The target is a bacterial DUF5615 domain-containing protein.

Target sequence: MSILKIYLNENLSWKISKALRECGYDVVSSHETGMNAEEDDIQFEFAVSEKRAVVTNNFADFVKLCSEYSSSGKDHYGVIFTTKYTTSEIIRRLRILLKTMTAEQLKNQIRWLNEFD

Starting nanobody, numbered sequentially along the chain: QVQLVESGGGVVQPGRSLRLSCAASGSTLDNYYLGWYRQAPGKQRELVASIFTTTGLINYADSVKGRFTISRDNSKNTMYLQMNSLKPEDTAVYYCYALDLSLVLTRPAGDVGYWGQGTQVTVSS

Backbone model:
């Protein structure tokens, strides 16, 4: 059984990763990994290298990256888009996602936090 | 405000096909994330297929790849799900979903995403 691992893009508060780790989940942020100054493609490559799903509100850039991965036959471990939610709402919805989805179910998938209510 | 009306559901035998339609009113679908989701009794709602109308990027759940095809007709403001080789595990209520990409960064999520009422698909012998 593959456990879901999460990478939070820099546009999301580090408090989200802290709260989820306190709940026992494997979640890191761009700030905590020192990736926050890197371009999105480098951050995506990092997340893929660690088999992490990416959580981001930058849908335009990451849709392009997902398209590039698909067209070149490369695997990723999921991209989860968030809309405008409070920090507490993002945490609540990510907990639902982490309880209900496996790493295999999320591999090469694009999902929205709106789905997890 | 966008309204979504699904149609095309029904009862079919395994191996048969159905085509679902999702007609939109109140806005064109030019800057949208559009999706088909399904929910079987006692299970979590799951993604079936989606498309970004901005880029044409399409995503399918693994369980439906090669069997289902999402498409749309801009002139009719309608999204479709062609479901071939149906299996009993495809039995669910199918929902269409539209998320306004032009507003997702500036408005609360509840104000920019729209669900249809659902259409039942039942696959049984």
């Amino acid at each position: 059984m593959s456990i879901l691992k999460i990478y939070l893009n820099e546009n999301l508060s580090w408090k989200i990763s802290k709260a989820l780790r306190e709940c026992g989940y494997d979640v890191v942020s761009s700030h905590e990994t020192g990736m926050n100054a890197e371009e999105d493609d480098i951050q995506f490559e990092f997340a893929v290298s660690e088999k992490r799903a990416v959580v981001t509100n930058n849908f335009a850039d990451f849709v392009k990256l997902c398209s590039e991965y698909s067209s070149s036959g490369k695997d990723h471990y999921g991209v989860i888009f968030t809309t405008k939610y409070t920090t507490s709402e993002i945490i609540r919805r990510l907990r639902i996602l982490l309880k209900t989805m496996t790493a295999e179910q999320l591999k090469n998938q694009i999902r929205w936090l709106n789905e997890f209510d | 405000q966008v309204q979504l009306v699904e149609s095309g559901g029904g009862v079919v035998q395994p191996g048969r096909s159905l085509r679902l339609s999702c007609a939109a009113s109140g806005s064109t679908l030019d800057n949208y994330y559009l999706g088909w989701y399904r929910q079987a009794p006692g299970k979590q709602r799951e993604l079936v297929a989606s498309i970004f109308t901005t880029t044409g990027l399409i995503n399918y759940a693994d369980s439906v790849k090669g069997r289902f095809t999402i498409s749309r007709d801009n002139s009719k403001n309608t999204m479709y799900l062609q479901m071939n080789s149906l299996k009993p595990e495809d039995t669910a209520v199918y929902y269409c979903y539209a998320l306004d990409l032009s507003l997702v960064l500036t408005r609360p999520a509840g104000d920019v995403g729209y669900w249809g009422q659902g259409t039942q698909v039942t696959v049984s012998s």

All structures and binding changes here come from computer prediction rather than lab measurement.

The first design makes the mutation L101P in the nanobody's CDR3, and it is predicted to bind more weakly than the starting sequence. The leucine rests against two of the target's aromatic residues, F59 and W112, while proline reaches only F59. The nanobody's V104 picks up a contact with W112, but CDR2 shifts too: its F52 trades the target's F81 and W112 for F59, and its L57 leaves the target's V63. Proline is shorter than leucine and constrains the backbone, so it probably fills this hydrophobic patch less well. The starting sequence remains the parent.

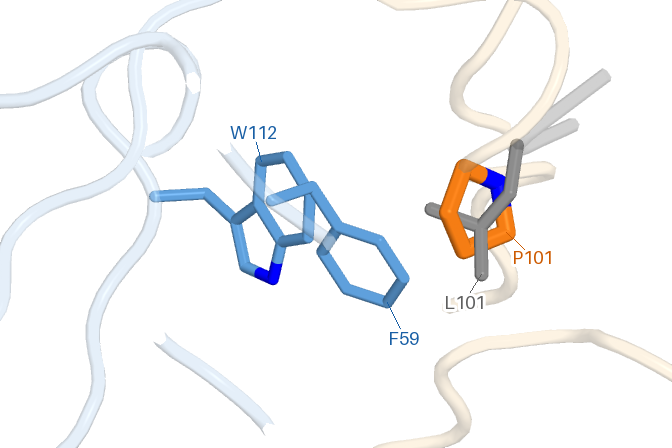
L101P beside the target's F59 and W112, with the old side chain in gray, the new one in orange and target residues in blue. Throughout, dashed lines are the polar contacts of just the one model drawn; the text goes by what most predictions agree on, which may be fewer bonds.

Further along CDR3, A109M leaves predicted binding about where it was. Alanine touches the target's Y85, and the longer methionine touches both Y85 and K84. Elsewhere, the nanobody's V104 gains the target's W112 while its L99 loses the target's T83. There is evidently room for a long, flexible side chain here, but the extra reach brings no clear benefit, and the mutation is not kept.

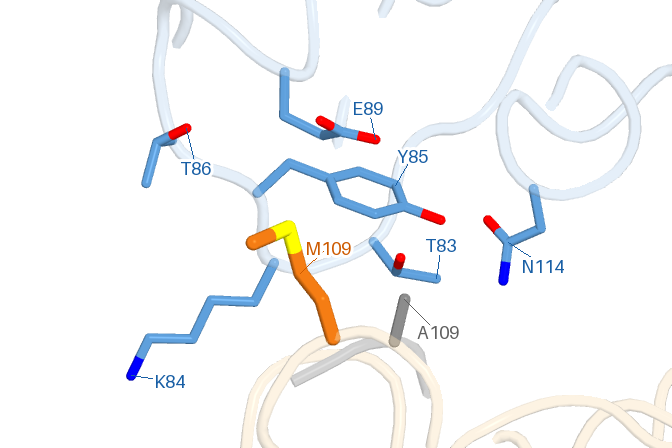
A109M with the target's T83, K84, Y85, T86, E89 and N114.

In CDR1, Y33L is expected to hurt badly. The tyrosine lies against the target's W112, and with leucine in its place the prediction no longer settles on a reliable complex, so there are no new contacts to read. Leucine is hydrophobic, but it lacks both the flat ring and the hydroxyl of tyrosine, and either could matter beside a tryptophan. The parent sequence keeps Y33.

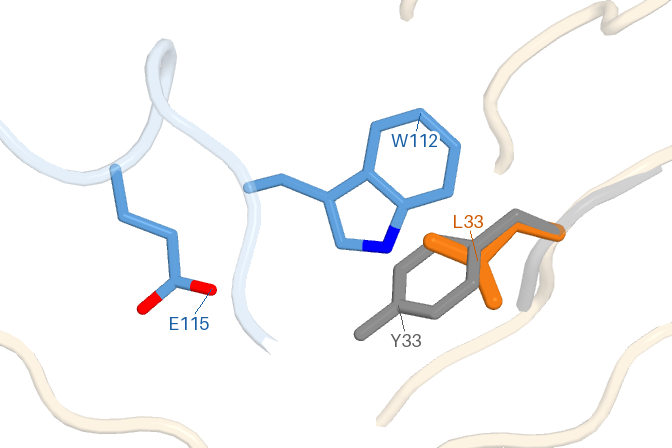
Y33L with the target's W112 and E115.

Back in CDR3, V104Y makes a poorer predicted binder. Valine sits against the target's F59 and T83. Tyrosine keeps both contacts and adds a hydrogen bond to the backbone of F59, so the contacts alone don't explain the decline. One possibility is that the large ring is awkward to accommodate where the loop runs close to the target, at a cost the hydrogen bond cannot repay. Valine stays in the parent sequence.

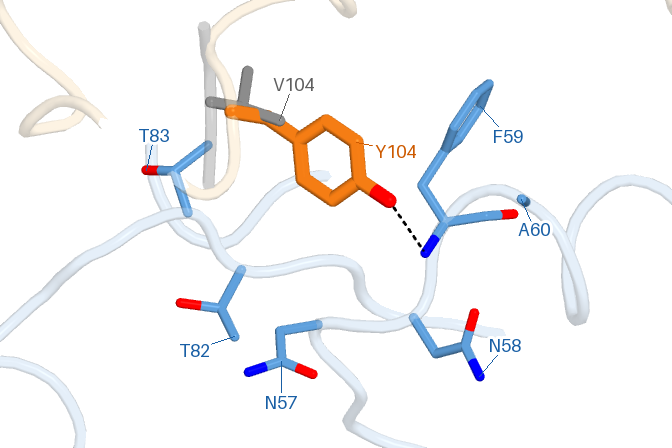
V104Y with the target's N57, N58, F59, A60, T82 and T83.

With L101K, also in CDR3, the modelled interface deteriorates sharply. Where leucine lay against the target's F59 and W112, lysine yields no dependable binding arrangement at all. Putting a charged group into a hydrophobic patch usually means stripping it of water, which may be the problem here. Taken with the proline result, this suggests that the position needs a nonpolar side chain with enough reach to meet both rings. The mutation is dropped.

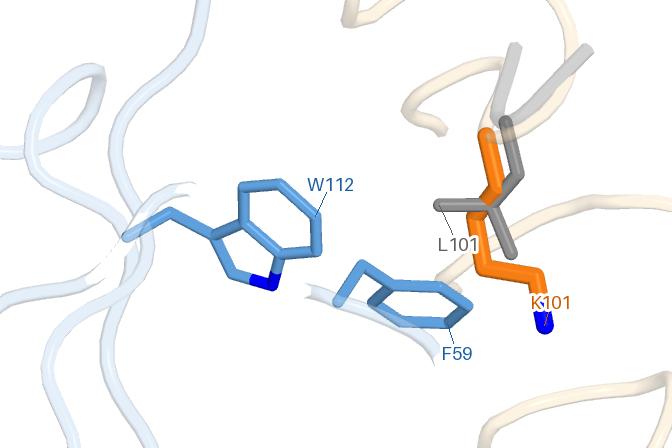
L101K with the target's F59 and W112.

The CDR3 mutation A109G is predicted to be helpful. Alanine's contact with the target's Y85 disappears, and the glycine instead forms a backbone-to-backbone hydrogen bond with the target's K84. The nanobody's V104 gains the target's W112 and its L99 loses the target's T83, but those shifts also came with methionine, which brought no improvement. The likelier explanation is that glycine's flexibility lets the loop pair its backbone with the target's. This design becomes the parent sequence.

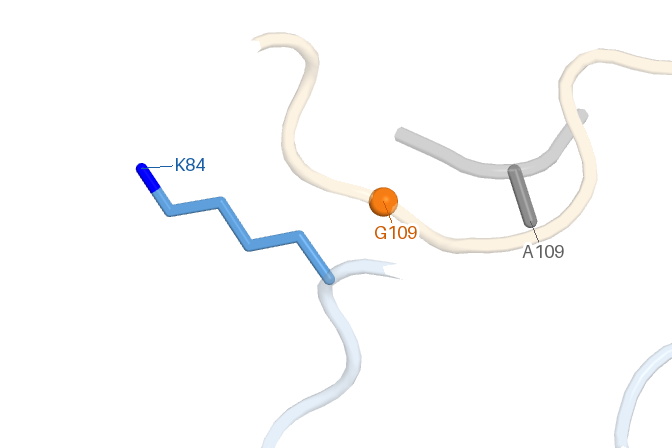
A109G with the target's K84, showing the old binder laid onto the new pose.

The next design tries Y33L on this new parent, and it is again predicted to be very harmful. As before, replacing the CDR1 tyrosine that touches the target's W112 leaves no trustworthy model of the complex. The gain in CDR3 does not appear to make up for losing this residue, and Y33 is retained.

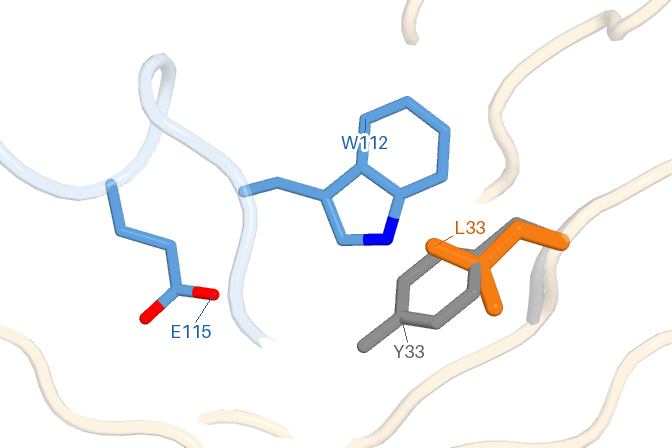
Y33L in the A109G background, with the target's W112 and E115.

L99P, near the start of CDR3, gives a much poorer predicted binder. In the parent sequence this leucine is another of the side chains gathered around the target's W112, and with proline the prediction cannot place the nanobody with any confidence. Proline removes hydrophobic reach, takes away a backbone NH and restricts how the loop can bend. This design cannot tell us which effect matters most, and it is set aside.

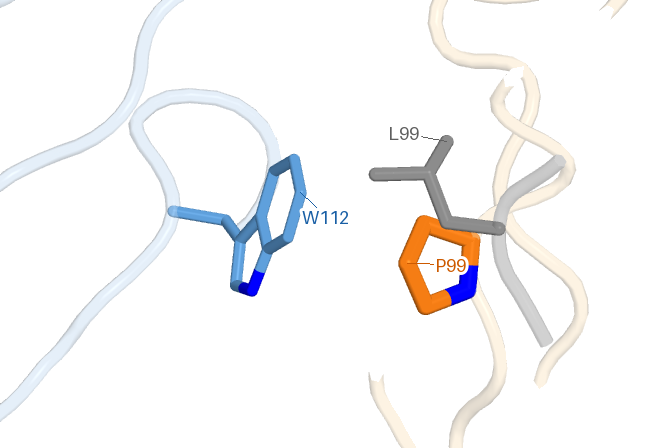
L99P with the target's W112.

Y33F, which removes just the hydroxyl from the CDR1 tyrosine, is predicted to bind far more weakly. Phenylalanine still touches the target's W112, and the losses show up in CDR2 instead. The nanobody's L57 lets go of the target's I110, while its N59 loses both its contact with the target's Q109 and its hydrogen bond to the backbone of I110. An aromatic ring alone therefore seems insufficient. The hydroxyl may help hold the neighboring binding surface in position, although the model shows no steady hydrogen bond from it to the target. The parent sequence is unchanged.

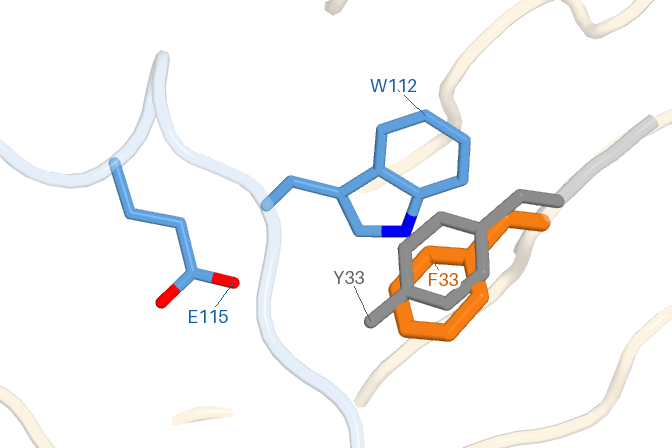
Y33F with the target's W112 and E115.

At the same position, Y33R is also expected to hurt severely. Arginine can stack on a tryptophan, and the target's acidic E115 is nearby, yet no convincing complex emerges once the tyrosine against W112 is replaced. A long, flexible, charged side chain apparently cannot stand in for a rigid ring with a polar tip, so tyrosine stays.

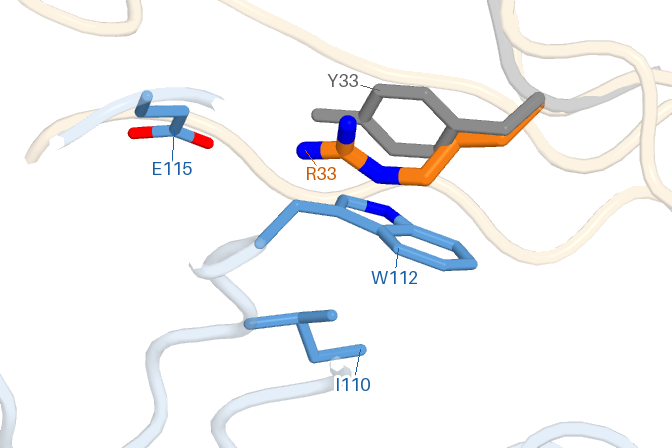
Y33R with the target's I110, W112 and E115, showing the variant laid onto the earlier design's pose.

The modelled interface deteriorates with D111N, in CDR3. The aspartate only grazes the target's Y85 and N114, and the asparagine makes no consistent contact with the target. Elsewhere in the loop, the nanobody's L105 loses the target's F59. Such faint direct contacts explain little, but the two side chains are nearly the same shape, so the negative charge or its hydrogen bonding may help organize CDR3. The aspartate is kept.

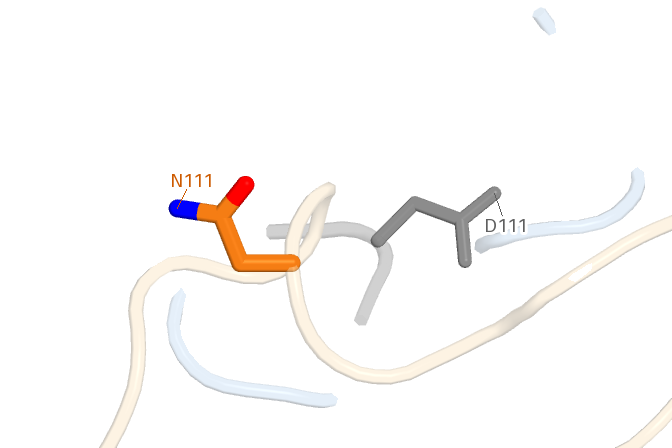
D111N with the old binder laid onto the new pose and no target residue close enough to be drawn.

Next door in CDR3, G110D is predicted to bind more tightly. The glycine uses its backbone to form hydrogen bonds with the target's T83 and K84. Aspartate exchanges these for a hydrogen bond to the target's Y85 and a salt bridge with its R93. Meanwhile the nanobody's L99 regains the target's T83, and its L105 loses the target's F59. The gain plausibly comes from placing a carboxylate where both a positive charge and a hydrogen bond donor can meet it. The parent sequence now carries A109G and G110D.

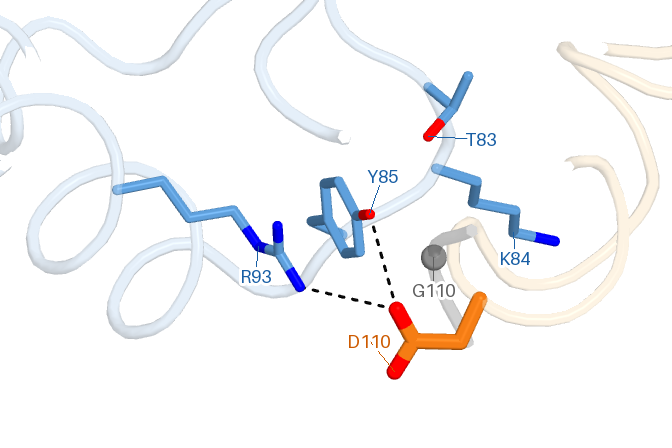
G110D with the target's T83, K84, Y85 and R93.

R107I, another CDR3 mutation, is predicted to be harmless but no real help. Arginine and isoleucine alike only brush the target's K84. There are some shifts nearby: the nanobody's D110 loses its hydrogen bond to the target's Y85 and sits near the like-charged E89, and the nanobody's L99 loses the target's N114. These do not add up to a clear change. Position 107 appears to lie at the margin of the interface, where very different side chains are tolerated, and the parent keeps its arginine.

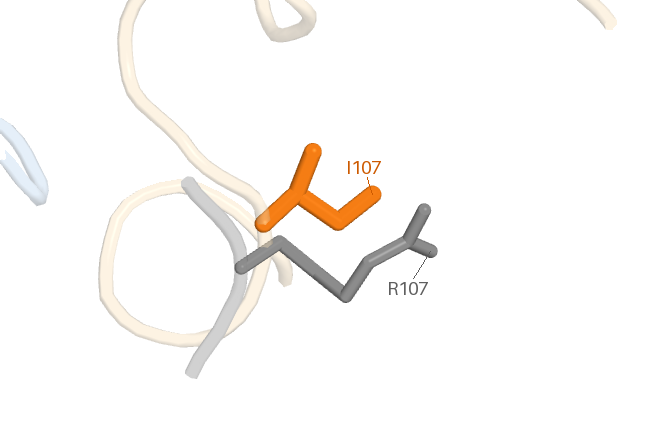
R107I, with no target residue close enough to be drawn.

Returning to CDR1, Y33I produces a far poorer predicted binder. The tyrosine's contact with the target's W112 gives way to a complex too uncertain to interpret. Isoleucine now joins leucine, phenylalanine and arginine as an inadequate substitute, which suggests that the site depends on tyrosine's particular combination of ring and hydroxyl. The mutation is not carried forward.

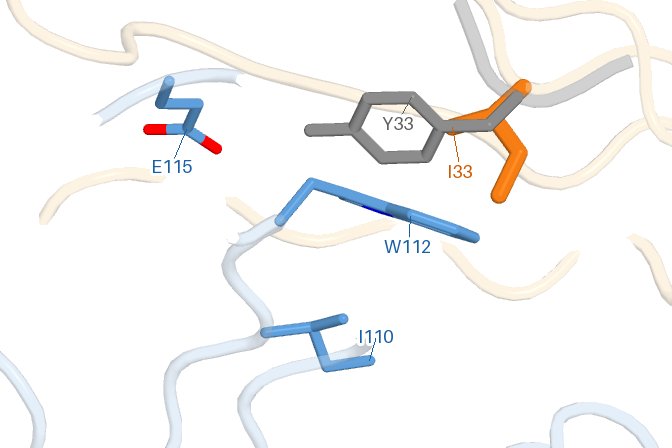
Y33I with the target's I110, W112 and E115.

In CDR3, V104A is expected to help. Valine touches the target's F59, T83 and W112. Alanine keeps only F59 of these, but it gains a backbone-to-backbone hydrogen bond with the target's K84, and the nanobody's neighboring L105 returns to F59. Since the bulky tyrosine was predicted to hurt here, a reasonable reading is that a small side chain lets the loop settle closer to the target. The mutation is kept.

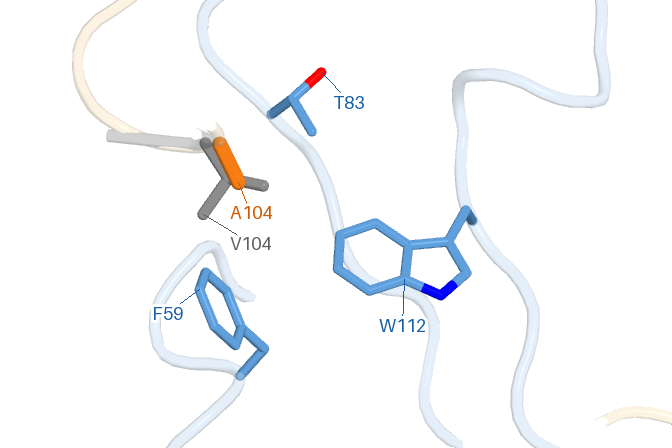
V104A with the target's F59, T83 and W112.

The best design overall combines V104A, A109G and G110D, all in CDR3. It is predicted to bind far more tightly than the starting nanobody, and its interface is modelled with confidence.

Final sequence: QVQLVESGGGVVQPGRSLRLSCAASGSTLDNYYLGWYRQAPGKQRELVASIFTTTGLINYADSVKGRFTISRDNSKNTMYLQMNSLKPEDTAVYYCYALDLSLALTRPGDDVGYWGQGTQVTVSS

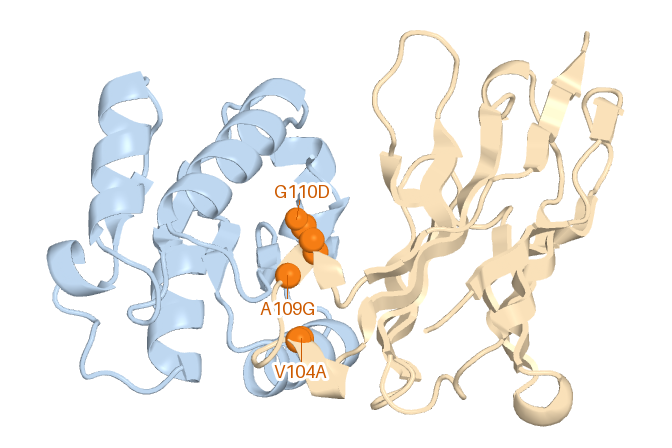
The whole final complex, with the target in pale blue, the nanobody in pale orange and the side chains that differ from the start as orange spheres.

Against this target, the predictions favor a binder that covers the hydrophobic surface around W112 and F59. On the nanobody, that means tyrosine at 33 and leucines at 99 and 101, with F52 and L57 extending the coverage to the target's V63. The nanobody's N59 and Y60 add hydrogen bonds along the target's N108 to I110, and its Y37 bonds to the target's E115, although these positions and those in CDR2 were never varied.

Along the target's T83 to Y85 loop, the predictions favor small residues, alanine at the nanobody's 104 and glycine at 109, whose backbones can pair with the target's K84. They also favor aspartate at the nanobody's 110, facing the target's Y85 and R93, and keeping aspartate at 111, while 107 looks tolerant. The changes they advise against are replacing the nanobody's Y33 even with phenylalanine, putting proline at 99 or 101, introducing a charge like lysine's at 101, and crowding 104 with a large ring.